# A nanobody against a Klebsiella glycosyltransferase

A protein surface that mixes hydrophobic side chains, charged groups and exposed backbone sets a binder competing demands. It must cover the nonpolar patches while offering partners to any polar groups that it shields from water. The site in this case, on a glycosyltransferase from Klebsiella pneumoniae, spread such groups across helices, a strand and loops.

Target sequence: MVSGRIEPRKNQIRIINDLCTTNYKICFVGGANENNAIYFDKFMELINRFPNMMYLGKVSPEEMTRLYYKSKIHISASWFEVSSLVDLEAYYCGCSVISSKNGYTSELLGERVFYFDPKENENLSAVVGDAMKAIPVKDYKEFIAMHHDWEINSLKLLRDLEYKIEGRNV

Starting nanobody: EVQLVESGGGLVQTGGSLRLSCTASGSIFDFLQMGWYRQVPGTQYELVAGIYNEGHINYEDSVKGRFTISRDNAKNTLYLQMNSLKPEDTGMYYCAGFHRSALERSWGQGTQVTVSS

In silico complex, binder last:
């Protein structure tokens, strides 16, 4: 899964070029950037060419959360980032995360995630291979309850009820 | 379970027109993305035209200005209007979409389009 607006800074074209010949099914989620029409047209040309690549457009926050839960890998290959909440969201939803080295994620997650440097000539497929072997985060639901509003608290309450009904040990 | 069923394929001469239809057994709005894909034998599928949840539409360059994708809410149907057909447009055409709740792509069985010279 790759989340973010379709724009040069996010470097989605590099992700496609590095992974288009693999068997990975890759889903791109985010709105078009009207100020980057040439980049968006090139992005869509590649999406249209490679059947393992999908573009879903902009989705609701609830749909985004469901996509994170279903995805094994989240990839950010940005040239630069001031703040990358999507790396944190994906991580705490149970994704194995590949983050850009030019982002803020290393200060927050450190060695918990994988890193990719878009300035280097390394191929992203090797990093994806390593990330596919990673064990998911166990306590990602606690992050959601801690950083999200009343809807997340309602989901936590429902799961606590399910726990009591099912008799699960903790 | 939502199923996708294509119709409207056939044999047509160069310069002719066809209209493909895709009917969903549930709602076509259960899909985050829908599109028409085509395959020439021995090749991979390519997206010909896509329509997205926010109404954004994209066309493959070789069909721009000739093909039109649309949705009809009342008939629960996705369309592909194909005008000015060329022999290069010959192939198996598939309706497909990424289902909102199942979070996976569903495919129809395909409909053959053959454009004679």
């Amino acid at each position: 899964m790759v989340s973010g607006r379709i724009e040069p800074r996010k470097n989605q074209i590099r992700i496609i070029n590095d992974l288009c010949t693999t068997n990975y099914k890759i889903c791109f989620v985010g709105g078009a950037n009207e100020n980057n029409a040439i980049y968006f047209d090139k992005f869509m040309e590649l999406i249209n060419r490679f059947p393992n690549m999908m573009y879903l457009g902009k989705v609701s926050p609830e749909e985004m959360t469901r996509l994170y839960y279903k995805s094994k890998i989240h990839i950010s290959a940005s040239w630069f980032e001031v703040s990358s909440l999507v790396d944190l969201e994906a991580y705490y939803c149970g994704c194995s995360v590949i983050s850009s080295k030019n982002g803020y994620t290393s200060e927050l997650l450190g060695e918990r995630v994988f890193y990719f440097d878009p300035k280097e000539n390394e191929n992203l497929s090797a990093v994806v291979g390593d990330a596919m072997k990673a064990i998911p985060v166990k306590d990602y639901k606690e992050f959601i309850a801690m950083h999200h509003d009343w809807e997340i608290n309602s989901l936590k309450l429902l799961r606590d009820l399910e726990y009591k009904i099912e008799g699960r040990n903790v | 379970e939502v199923q996708l069923v294509e119709s409207g394929g056939g044999l047509v001469q160069t310069g002719g027109s066809l209209r493909l239809s895709c009917t969903a057994s549930g709602s076509i709005f259960d899909f985050l993305q829908m599109g028409w894909y085509r395959q020439v034998p021995g090749t991979q599928y390519e997206l010909v035209a896509g329509i997205y949840n926010e109404g954004h539409i994209n066309y493959e360059d070789s069909v721009k200005g000739r093909f039109t994708i649309s949705r009809d809410n009342a008939k629960n149907t996705l369309y592909l209007q194909m005008n000015s057909l060329k022999p290069e447009d010959t192939g198996m055409y598939y309706c497909a979409g990424f289902h909102r709740s199942a979070l996976e792509r569903s495919w129809g069985q395909g409909t053959q389009v053959t454009v004679s010279s």

All structures and binding effects described here were computed, and however reasonable they seem, none was measured. Residues are numbered sequentially along each chain, without an antibody numbering scheme.

In the starting model, the nanobody's CDR1 loop lay against target L56 and V59. CDR2 covered target F40, M44, N48 and the stretch from Y55 to K58, while CDR3 reached from target P51 and M54 to the helix bearing E63, R66, L67 and K70. Each candidate was made from the current lead, initially the starting nanobody, and compared with it.

## The CDR3 loop

The first candidate carried R105Y, replacing an arginine that hydrogen-bonded to the backbone of target P51 and rested against target M54. The mutation was predicted to impair binding severely. No reliable bound arrangement emerged, perhaps because a rigid phenol could not reach the backbone carbonyl as the flexible arginine had.

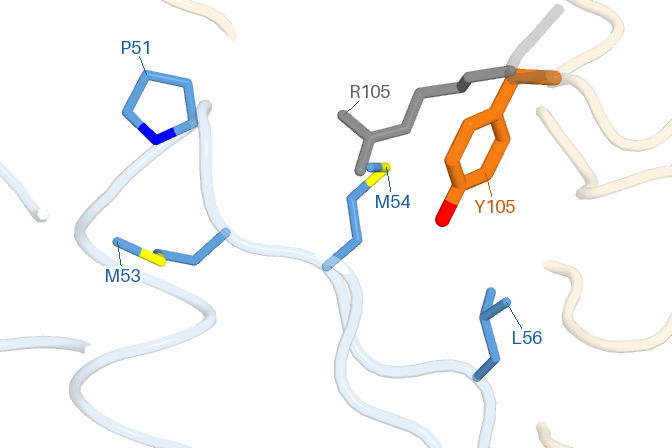
R105Y is shown with the old side chain in gray, the new one in orange, and target P51, M53, M54 and L56 in blue. Here and below, any dashes link polar atoms that lie close in one sampled model; the text counts only contacts that most of the models share.

A102I enlarged an alanine that hydrogen-bonded to target K70 through its backbone. This change was expected to help, and the candidate became the current lead. Isoleucine kept that bond and added no contact, so the contacts did not explain the gain. Its branched side chain may have restricted the loop to a useful shape.

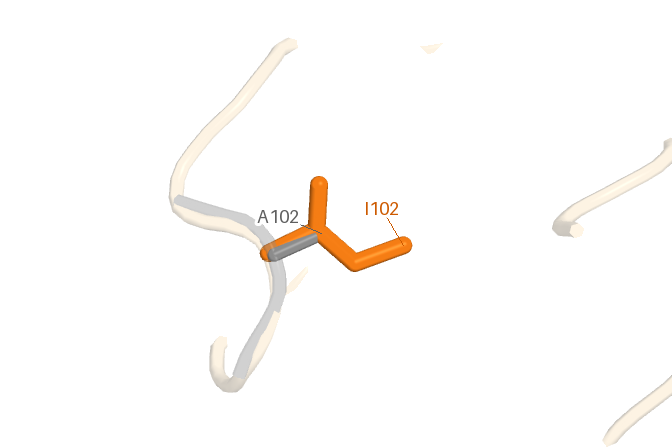
A102I is shown with no target residue near enough to be drawn.

I102Q then exchanged that isoleucine, with its backbone bond to target K70, for a polar glutamine. It was predicted to impair binding greatly, and the nanobody could not be placed with confidence. The position seemed to prefer a nonpolar side chain, and I102 stayed.

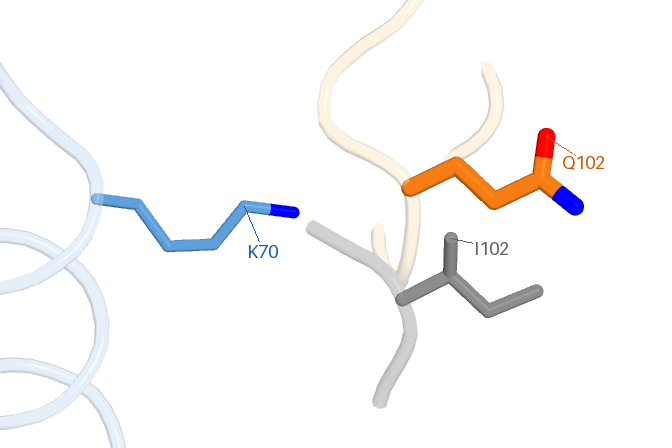
I102Q is shown beside target K70.

## Hydrogen bonds to target N48 and P51

In CDR2, N58K altered an asparagine that lay against target M44 and hydrogen-bonded to target N48. Lysine was expected to hurt badly. The model gave no dependable geometry, but a longer, charged side chain was plausibly a poor substitute for a compact amide that can both donate and accept hydrogen bonds.

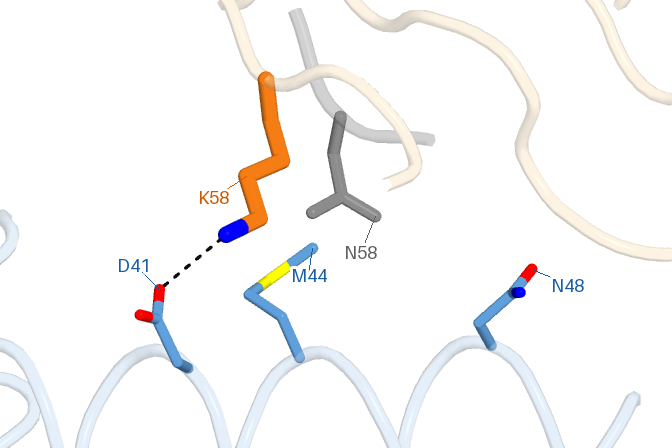
N58K is shown with target D41, M44 and N48.

R105G removed the side chain that reached target M54 and the backbone of P51. The prediction was a large impairment of binding, with no trustworthy placement of the nanobody. Glycine could supply neither side-chain interaction and may also have loosened CDR3.

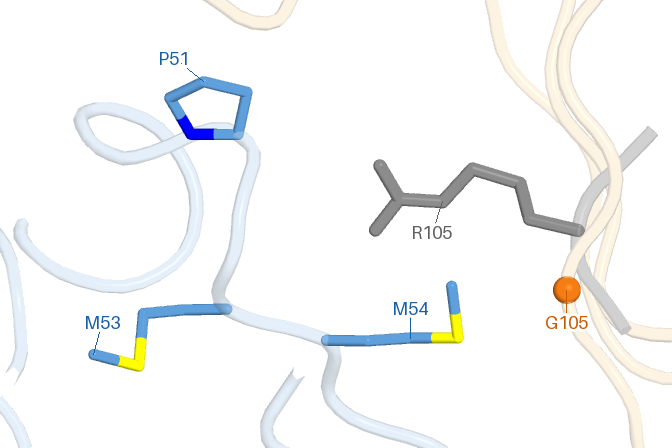
R105G is shown with target P51, M53 and M54.

## CDR2 around target M44

Y52H changed a tyrosine that, in the current lead, sat against target M44 and Y55. It was predicted to impair binding. Histidine kept both contacts and hydrogen-bonded to the Y55 backbone, but the nanobody shifted. Binder L32 moved from target V59 to L56, binder Y37 bonded to the backbone of target N48, and binder H56 bonded to target D41. Meanwhile, binder Q44 left target P51, and binder L47 lost its backbone bond to target N48. The new hydrogen bonds apparently did not repay the disturbed fit.

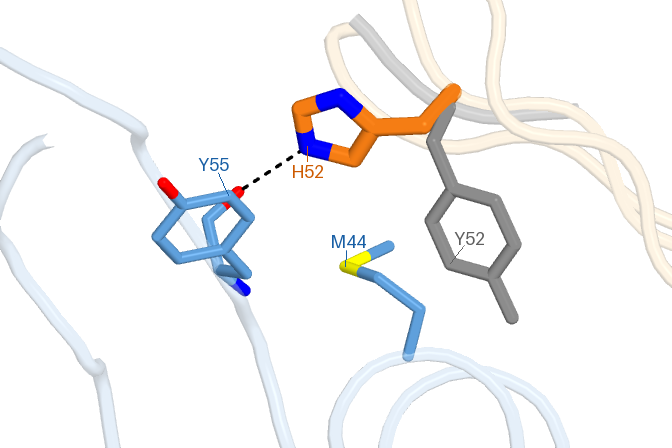
Y52H is shown with target M44 and Y55, the old binder laid onto the new pose.

Y52N put a small amide in place of the same ring, which contacted target M44 and Y55. This mutation was expected to hurt severely, and no convincing complex resulted. Taken with histidine, it suggested that the position needed a broad aromatic surface.

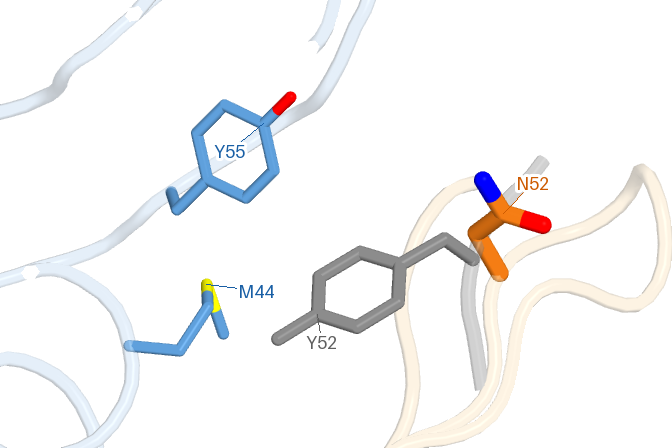
Y52N is shown with target M44 and Y55, the variant laid onto the earlier design's pose.

N58R returned to the asparagine that touched target M44 and bonded to target N48. Arginine was predicted to impair binding. It kept the M44 contact and formed a salt bridge with target D41, but gave up the bond to N48. Binder L47 also lost its backbone bond to target N48, and target P51 lost its contact with binder Q44 and its bond to binder R105. Accommodating the long side chain probably cost more than the ion pair returned.

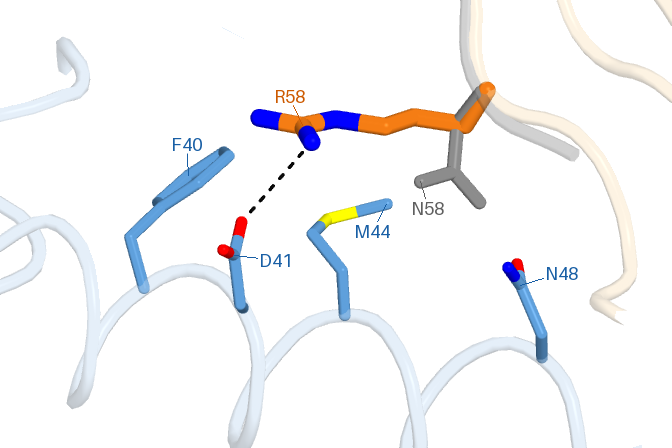
N58R is shown with target F40, D41, M44 and N48.

## CDR3 beside target R66 and K70

E104P replaced a glutamate that only grazed target K70 at this stage. Proline was expected to hurt greatly, and the bound arrangement became uncertain. So faint a contact hardly explained the result, although proline may have distorted the loop as well as removing a negative charge near the lysine.

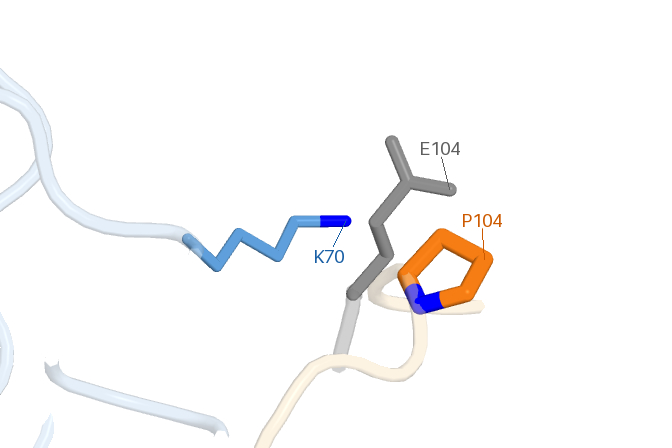
E104P is shown with target K70, the variant laid onto the earlier design's pose.

S101L changed a serine that had no persistent contact with the target. Predicted to improve binding, it joined I102 in the current lead. Leucine merely brushed target R66, and binder L103 lost its backbone bond to target K70, so the contacts offered little explanation. Some nonpolar cover for the arginine's hydrocarbon stem, or an altered loop shape, may have contributed.

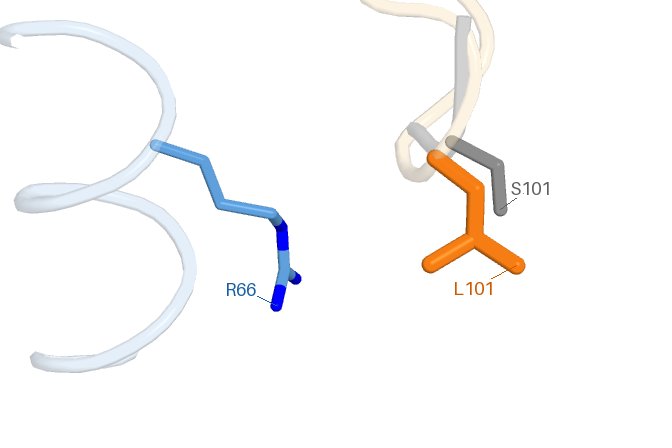
S101L is shown beside target R66.

## The target surface from F40 to M54

Y59M replaced a CDR2 tyrosine in marginal contact with target N48. The mutation was expected to hurt. Methionine made no lasting contact with the target, and the lost ring may also have supported the nanobody's own structure next to its N58.

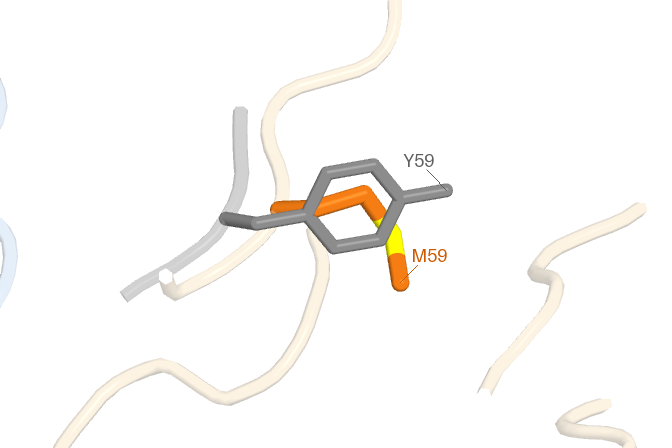
Y59M is shown with no target residue close enough to be drawn.

R105V shortened the arginine that lay on target M54 and bonded to the backbone of target P51. Binding was predicted to be greatly impaired. Valine still touched M54, and binder E54 gained a contact with target G57, but P51 lost both the hydrogen bond and its contact with binder Q44. Together with tyrosine and glycine, this implied that packing alone could not replace arginine's long reach to the backbone.

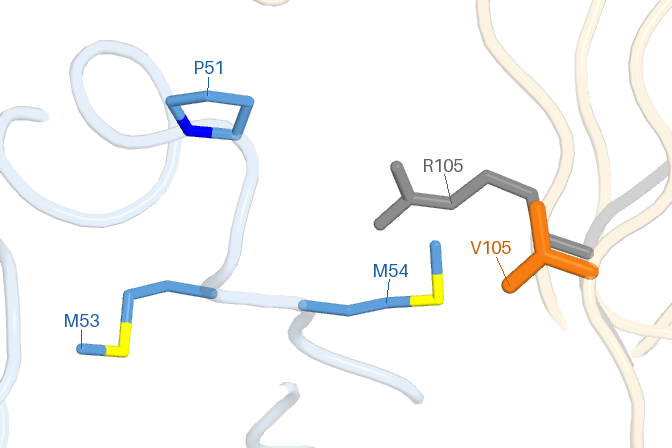
R105V is shown with target P51, M53 and M54.

H56F altered a histidine that made only glancing contact with target F40 in the current lead. Phenylalanine was expected to help and was carried forward with L101 and I102. It settled against F40, probably because a larger, wholly nonpolar ring matched that aromatic side chain better than a polar imidazole did.

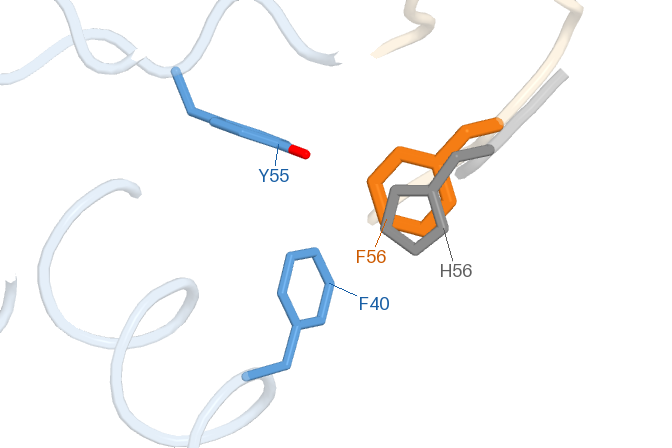
H56F is shown with target F40 and Y55.

N58D gave a negative charge to the residue touching target M44 and bonding to target N48, with little change in shape. It was predicted to impair binding severely. Aspartate retained both contacts, but target P51 lost its packing with binder Y45 and its bond to binder R105. Repulsion from target D41 and E45, or the cost of partly burying a charge, may have been responsible. With lysine and arginine also disfavored, the position appeared to need a neutral residue.

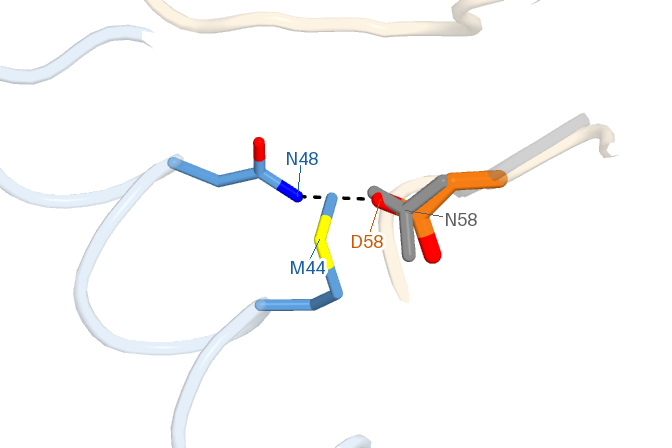
N58D is shown with target M44 and N48.

## The target's basic side chains

L101I moved the branch point of the leucine that lightly touched target R66. Predicted binding was essentially unchanged, and the current lead kept leucine. Isoleucine brushed R66 in the same way, while binder Q44 gained a hydrogen bond to the backbone of target R49 without evident benefit. Either aliphatic shape seemed acceptable.

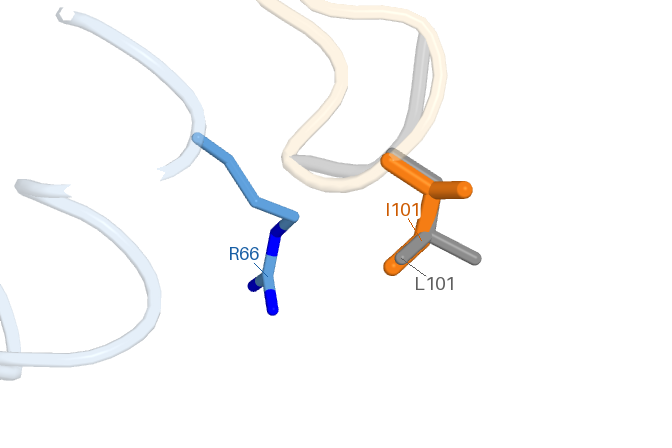
L101I is shown beside target R66.

N53S trimmed a CDR2 asparagine that scarcely reached target K58. It was expected neither to help nor to hurt, and was not retained. Serine made the same faint contact, suggesting that little depended on which small polar residue sat there.

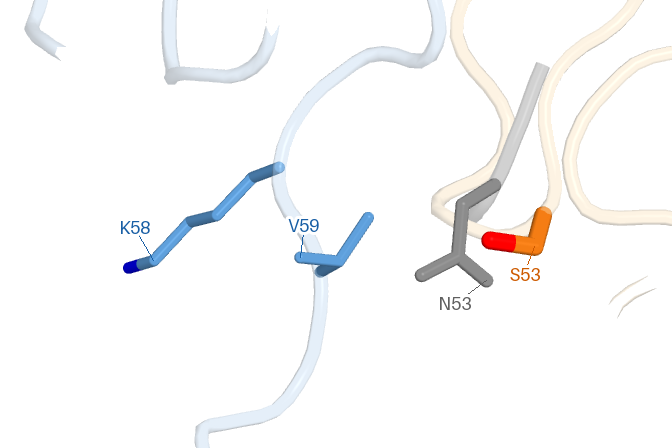
N53S is shown with target K58 and V59.

E104S replaced a glutamate that, in the current lead, now formed a salt bridge with target K70. This mutation was predicted to impair binding greatly. Serine had no stable contact with the target. Since both serine and proline removed the carboxylate, loss of charge pairing with K70 was the simplest shared explanation.

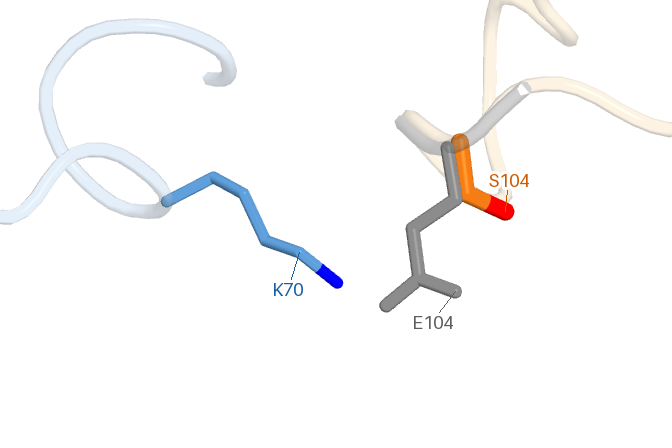
E104S is shown beside target K70.

## The interface as a whole

The best design was H56F+S101L+A102I. Together these mutations were predicted to improve binding greatly over the starting nanobody, although the modelled interface carried only moderate confidence.

Final nanobody: EVQLVESGGGLVQTGGSLRLSCTASGSIFDFLQMGWYRQVPGTQYELVAGIYNEGFINYEDSVKGRFTISRDNAKNTLYLQMNSLKPEDTGMYYCAGFHRLILERSWGQGTQVTVSS

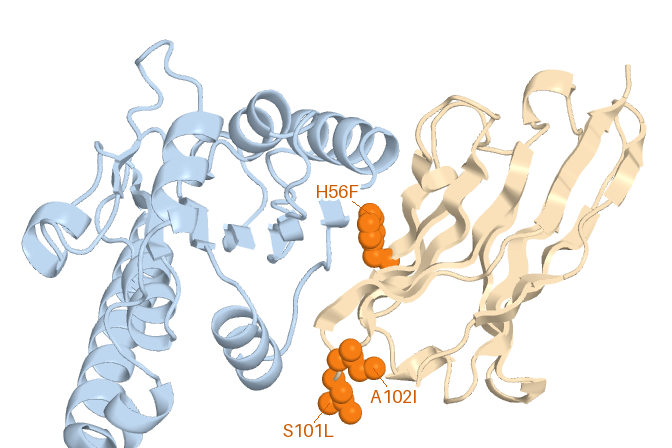
The final complex is shown with the target in pale blue, the binder in pale orange and the side chains changed by H56F+S101L+A102I as orange spheres.

The predictions favored aromatic rings over the target's hydrophobic patches, with binder Y52 against target Y55 and L56, and binder F56 against target F40. They also favored three specific polar partners on the binder: neutral N58 for target N48, acidic E104 for target K70, and R105 for the backbone of target P51. In CDR3 they preferred leucine or isoleucine at 101 and isoleucine at 102, although these side chains made little direct contact.

Other binder positions supported the modelled interface but were never varied. L32, F98 and L103 supplied nonpolar packing, R100 paired with target E63, and framework residues Q44, Y45 and L47 lay along target P51 and N48.

The predictions argued against smaller polar residues at binder position 52, either charge at 58, methionine at 59, glutamine at 102, and loss of the glutamate at 104 or the arginine at 105. More broadly, they favored improving nonpolar fit while preserving the contacts around target N48 and P51, since candidates that gained hydrogen bonds or a salt bridge at the expense of those contacts were expected to bind less well.